# Nanobody substitutions against an HTH hxlR-type domain-containing protein

The nanobody covers a patch of its target, an HTH hxlR-type domain-containing protein, where strands run into a helix. The strands present glutamate and glutamine side chains, while the helix offers leucines and a proline among acidic residues.

Target sequence: MDPCPVSRTAGVISGKWTILLVRDLAEGRSRFCELERSLAGISPRTLSLRLRALEEEGIVERQTFPEVPPRVEYALTSKGLDLLPIIEDMRAYGLRWLGDADDCMPADVPDAAAVAG

Starting nanobody: DVQLVESGGGLVQPGGSLRLSCAASGFIDSLNVMGWFRQAPGKEREFIGAISLLYGYTYYAVSEKGRFTISRDNSKNTLYLQMNSLRPEDTAVYYCAAMLKGPGYLLTPSSWDYWGQGTLVTVSS

The predicted pose of the binder on its target:
Amino acid sequence: MDPCPVSRTAGVISGKWTILLVRDLAEGRSRFCELERSLAGISPRTLSLRLRALEEEGIVERQTFPEVPPRVEYALTSKGLDLLPIIEDMRAYGLRWLGDADDCMPADVPDAAAVAG
Amino acid sequence: DVQLVESGGGLVQPGGSLRLSCAASGFIDSLNVMGWFRQAPGKEREFIGAISLLYGYTYYAVSEKGRFTISRDNSKNTLYLQMNSLRPEDTAVYYCAAMLKGPGYLLTPSSWDYWGQGTLVTVSS
């Protein structure tokens, strides 16, 4: 096991989609189709693999509700909720060094006031 | 030990607003998350939302996210639930809950270590 907590955290959030998926869950998306739409360009196979990995890490919980067909929802855990400060620091760095505009918003949110806090 | 006391419930007309409060006391340094659930007659408890006590970020699982807002008063260890555009189907007992430090599933009532007694909200004309 890598003794560096930064290195271990980097491993958990590695890849293009993982931290963006956490962001979109935090915005209130809970269904597979909602997440697929908000993460433009992600394949369903990639989305499924990322959700499973986050579930195994204890960052996301998956719940099946008894309906016909069963309704499946994804949500952040307490461990997942504590990734949000990291996401906001990534936004701040990106605004300062990597572009002039905040274009991190999901396709259906027109301004930056969507995150309560 | 931790004690949670809700207040602010009552009768409100459809379209109205109500703010619930939850005062936390005791060994609150042991807590990681606070949040709100509700239970309508004949239904299971339903997660509404939560706030990280360390970072202050909020998370909502209720489909009516734009109507409800969670906030807190840092100076008074008080959690709030602001409910707007209320409908008769929002009639329920509303519970404040808290979770100890450690991993926990926000949607799962058994993951929450402390519960208030609940406050009744009735939406009726």

Numbering is sequential along each chain, not an antibody scheme. Initially, the binder's CDR2 loop lies along the target helix from Leu81 to Glu88, and CDR3 reaches target Glu61, Gln63 and Ala75 through Ser78. All structures and binding outcomes here are predictions, with no measurements behind them. Each mutant is built on the running best and compared with it.

## 1. Y57R+L107G

Y57R+L107G is predicted to be severely damaging. In the starting design, binder Tyr57 rests on target Leu84, Pro85 and Glu88, and binder Leu107 on target Glu61, Gln63 and Ala75. The mutant has no reliable pose, so lost packing at either site is only a plausible cause.

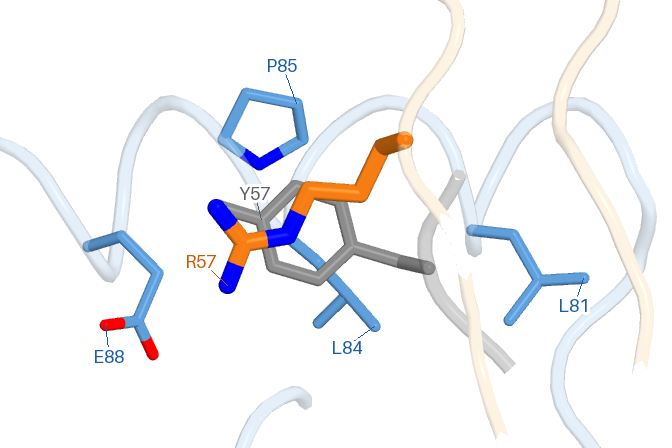
Y57R, with the old side chain gray, the new one orange, and target Leu81, Leu84, Pro85 and Glu88 blue. Here and below, any dashes link polar atoms that lie close in one sampled model; the description keeps to bonds found in a majority of the models.

## 2. N32D+Y105P+L107R

N32D+Y105P+L107R is predicted to be tolerated, leaving binding about unchanged, and is not carried forward. Binder Arg107 gains a salt bridge to target Glu73 and a hydrogen bond to target Gln63. Binder Pro105 loses the tyrosine's contact with target Thr77, and binder Asp32 makes no lasting contact. Gains and losses may cancel.

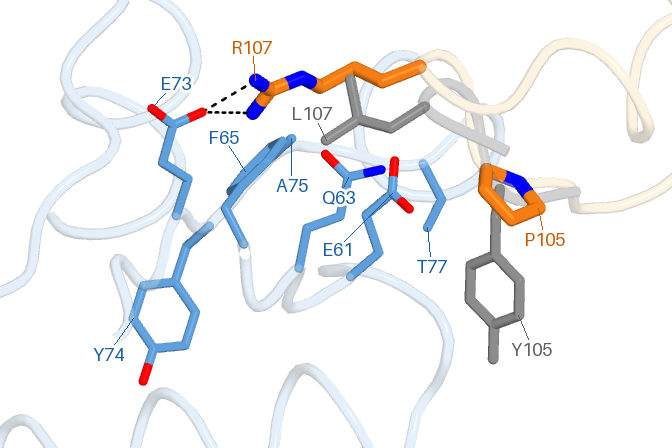
L107R and Y105P near target Glu61, Gln63, Glu73, Ala75 and Thr77.

## 3. Y105H+L107G+T108A

Y105H+L107G+T108A is predicted to bind far more weakly. Its placement is uncertain, but glycine cannot supply binder Leu107's side-chain packing, and alanine lacks the hydroxyl of binder Thr108, which hydrogen-bonds to target Gln63. L107G recurs in a damaging mutant, though it is not isolated.

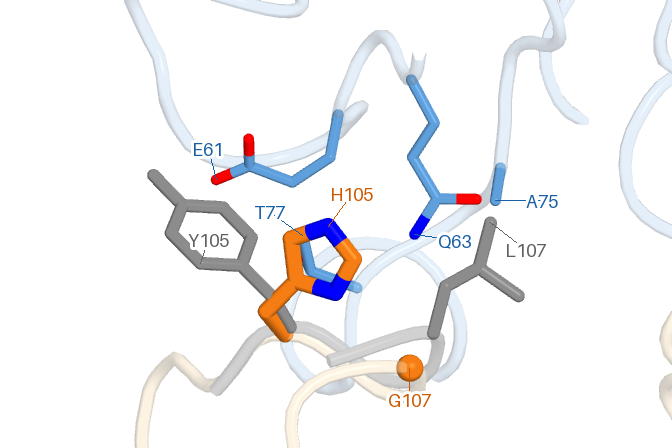
Y105H and L107G beside target Glu61, Gln63, Ala75 and Thr77.

## 4. G104L+Y105R

Much weaker binding is predicted for G104L+Y105R, and no trustworthy complex emerges. Binder Gly104 normally hydrogen-bonds through its backbone to target Ser78, a close approach that leucine may obstruct. Replacing binder Tyr105 could also contribute.

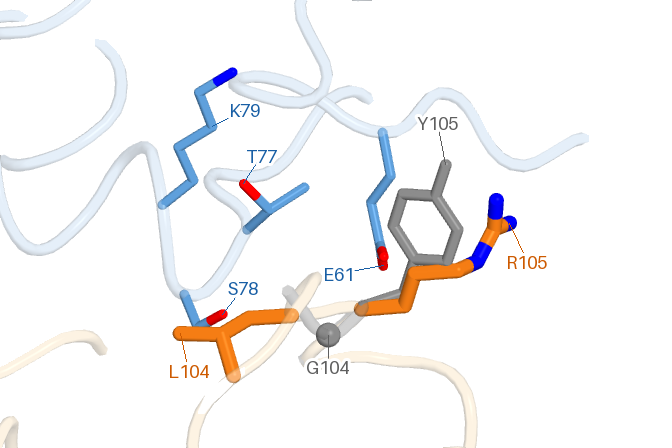
G104L and Y105R laid onto the earlier pose, with target Glu61, Thr77, Ser78 and Lys79.

## 5. P103V+Y105S

P103V+Y105S is predicted to be advantageous and becomes the running best. Where binder Pro103 only grazes target Ser78, valine settles against target Gly58 and Lys79. Binder Ser105 trades the tyrosine's packing on target Glu61 and Thr77 for a hydrogen bond to that glutamate. A small hydroxyl donor suits a carboxylate, but either substitution could drive the gain.

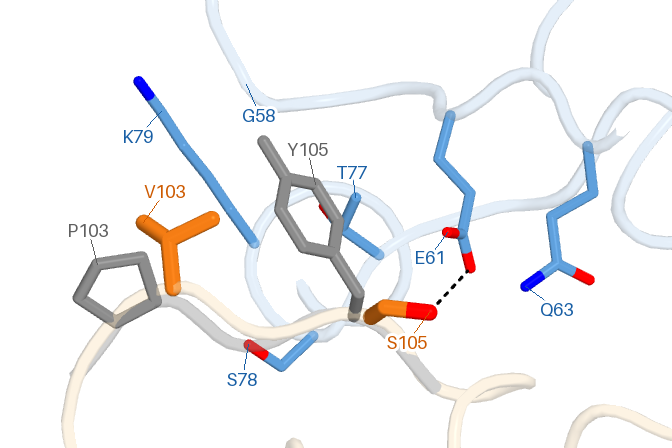
P103V and Y105S with target Gly58, Glu61, Thr77, Ser78 and Lys79.

## 6. L54A+Y59L+L107R

With L54A+Y59L+L107R, the nanobody is predicted to bind more tightly, and all three join the running best. Binder Arg107 keeps the leucine's contact with target Ala75, hydrogen-bonds to target Gln63 and pairs with target Glu73. Binder Leu59 still touches target Leu76 but loses the tyrosine's hydrogen bond to its backbone. Binder position 54 has no persistent contact either way. The salt bridge is an attractive explanation, yet it also appears in mutant 2 without net benefit.

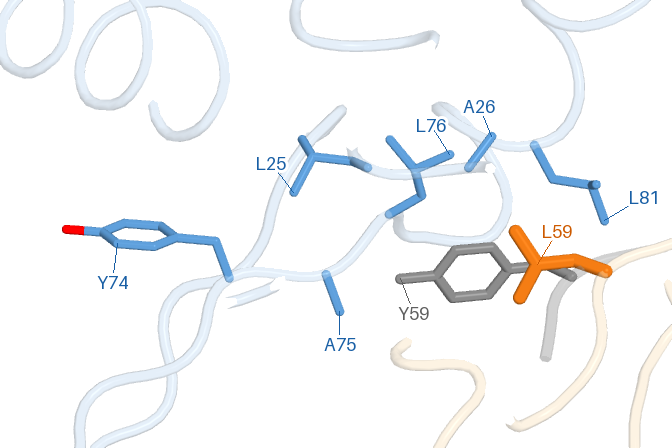
Y59L among target Ala26, Ala75, Leu76 and Leu81.

## 7. S105H+R107T

S105H+R107T is predicted to bind more weakly and is dropped. Binder His105 preserves the hydrogen bond to target Glu61, whereas binder Thr107 scarcely reaches the strands. Losing the arginine's bonds to target Glu73 and Gln63 is the likelier cause.

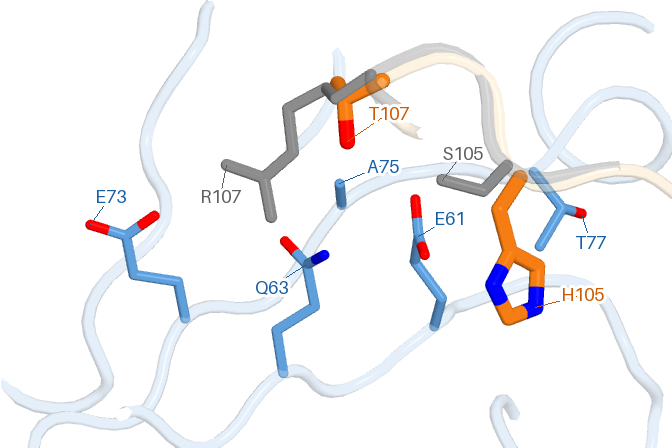
R107T and S105H facing target Glu61, Gln63, Glu73 and Ala75.

## 8. Y57F

Y57F alone is predicted to be advantageous and enters the running best. Both rings lie on target Leu84, Pro85 and Glu88, so the contacts do not explain the gain. Perhaps removing the hydroxyl lowers the cost of shedding water against this partly nonpolar patch.

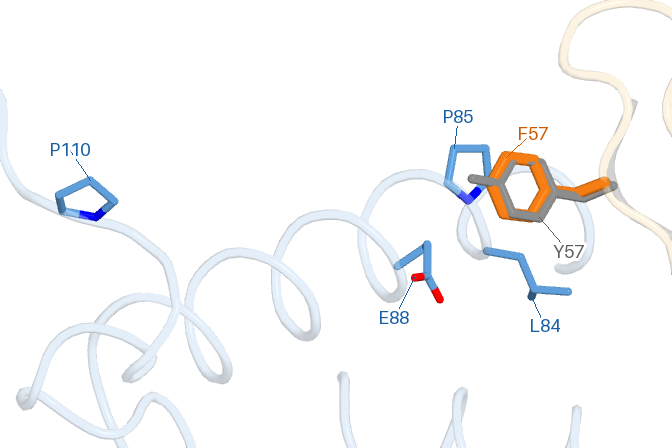
Y57F against target Leu84, Pro85 and Glu88.

## 9. S52I+G104N+S105G

The prediction for S52I+G104N+S105G is much weaker binding, with no dependable pose. The substitutions remove the hydroxyls of binder Ser52 and Ser105, partners of target Asp82 and Glu61 respectively. They also add a side chain where binder Gly104 meets target Ser78. Any of these could be responsible.

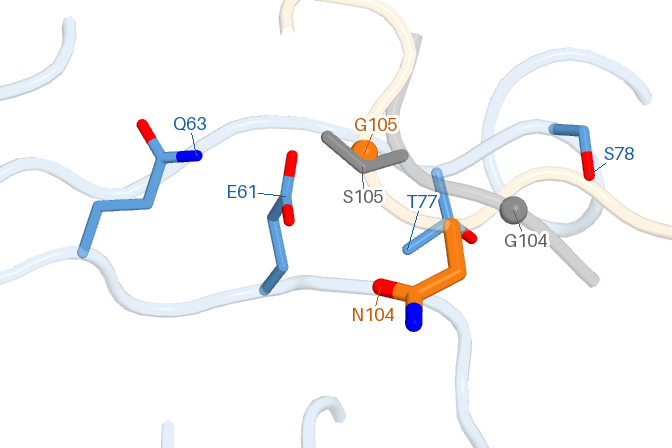
G104N and S105G laid onto the earlier pose, with target Glu61, Gln63, Thr77 and Ser78.

## 10. V103E

V103E is predicted to be damaging. Binder Glu103 forms a salt bridge with target Lys79 and still touches target Gly58, but loses the valine's contact with target Thr77. The new charge pair may not repay the lost packing and the cost of desolvating a carboxylate.

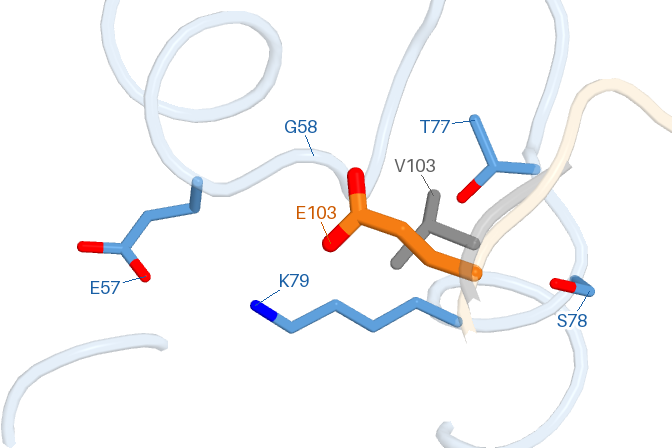
V103E near target Glu57, Gly58, Thr77 and Lys79.

## 11. V103L+L106S

V103L+L106S is predicted to bind far more weakly and cannot be placed reliably. In the running best, binder Leu106 sits against target Thr77, Ser78 and Leu81, a space that small, polar serine probably fills poorly. The larger side chain at binder position 103 may also interfere.

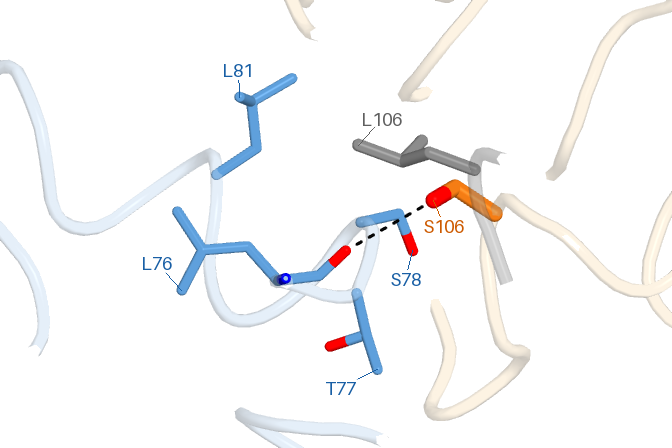
L106S beside target Leu76, Thr77, Ser78 and Leu81.

## 12. F57L

F57L is predicted to be highly damaging. Binder Leu57 touches the same target residues as phenylalanine (Leu84, Pro85 and Glu88), leaving the loss unexplained by contacts. A broad, flat ring may cover the helix better than a branched chain.

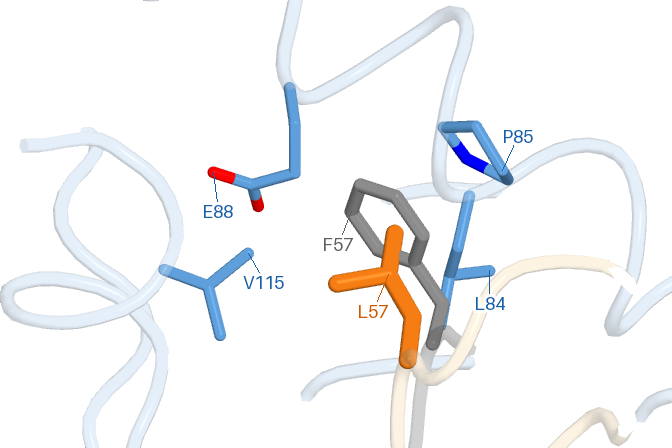
F57L against target Leu84, Pro85 and Glu88.

## 13. A50L

For A50L, predicted binding is much weaker. Either residue only brushes target Leu81, but binder Ser52 loses its hydrogen bond to target Asp82, and binder Val103 loses contact with target Thr77. The added bulk may shift how the loops sit.

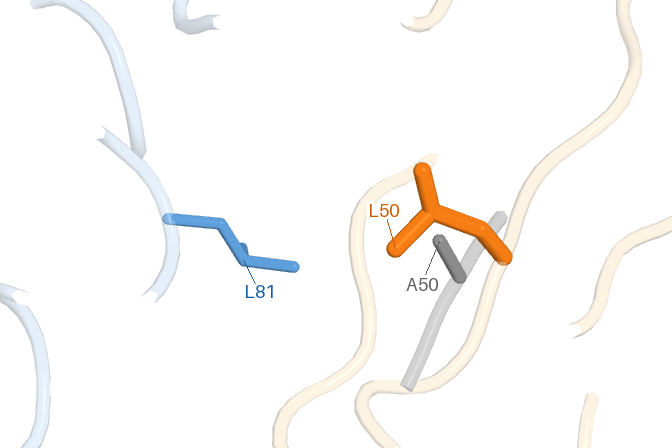
A50L near target Leu81.

## 14. F57Y+M99N+S105Y

F57Y+M99N+S105Y is predicted to be strongly damaging. Binder Tyr57 keeps its helix contacts, while binder Asn99 loses the methionine's faint touch on target Ser78. Binder Tyr105 replaces the serine's hydrogen bond to target Glu61 with packing. Binder Leu106 gains a backbone bond to that glutamate but leaves target Leu81. Restoring both tyrosines plausibly undoes earlier gains, though M99N may share the blame.

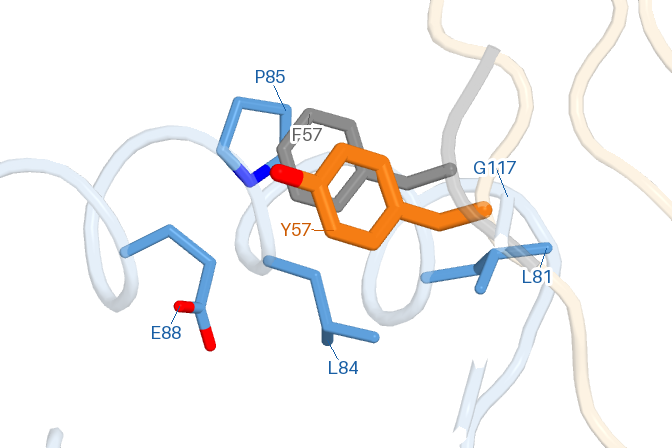
F57Y with target Leu81, Leu84, Pro85 and Glu88.

## 15. I51L+Y55G+S105D

I51L+Y55G+S105D is predicted to bind much more weakly, so the running best stands. Binder Gly55 gives up most of the tyrosine's contact with target Asp82 and Pro85. Binder Asp105 puts a negative charge beside target Glu61 in place of a hydrogen bond. Both probably hurt, while binder position 51 stays marginal to the interface.

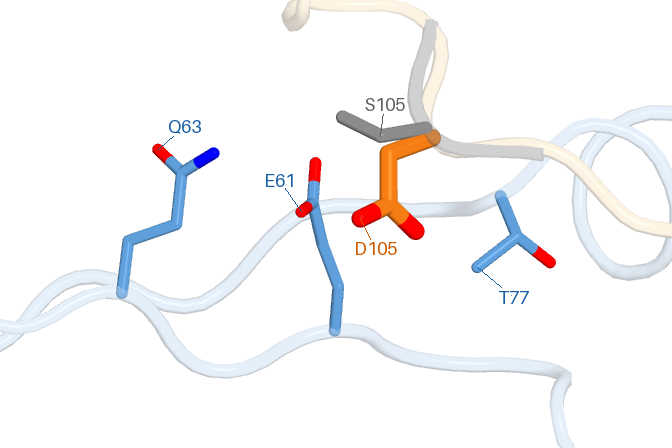
S105D beside target Glu61, Gln63 and Thr77.

## The resulting design

The overall best is mutant 8, carrying L54A+Y57F+Y59L+P103V+Y105S+L107R. It is predicted to bind far more tightly than the start, with moderate confidence in the modelled interface.

Final sequence: DVQLVESGGGLVQPGGSLRLSCAASGFIDSLNVMGWFRQAPGKEREFIGAISLAYGFTLYAVSEKGRFTISRDNSKNTLYLQMNSLRPEDTAVYYCAAMLKGVGSLRTPSSWDYWGQGTLVTVSS

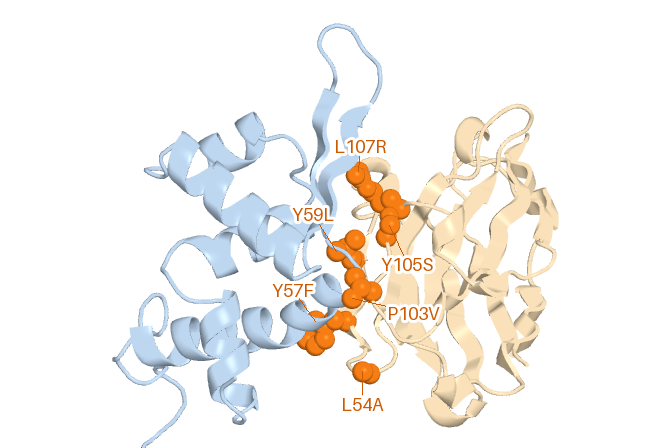
The final complex, with the target pale blue, the binder pale orange and side chains that differ from the start as orange spheres.

## What this target wants

Along the target helix, the predictions favor aromatic cover and nonpolar packing. Phenylalanine at binder position 57 has the clearest support, outperforming tyrosine and leucine in single substitutions. Binder Tyr55 covers target Pro85, binder Leu59 and Leu106 meet target Leu81, and binder Ser52 hydrogen-bonds to target Asp82.

On the strands, the predictions favor polar partners: binder Ser105, Arg107 and Thr108 for target Glu61, Glu73 and Gln63 respectively, although this evidence comes from combined substitutions. Between these surfaces, binder Val103 supplies compact packing, while binder Gly102 and Gly104 hold target Ser78 through their backbones.

The predictions disfavor leucine's bulk at binder position 50 and glutamate at 103, despite its salt bridge. Less directly, they argue against a side chain at binder position 104, an acid at 105, and shrinking the side chains at 55, 106 or 107.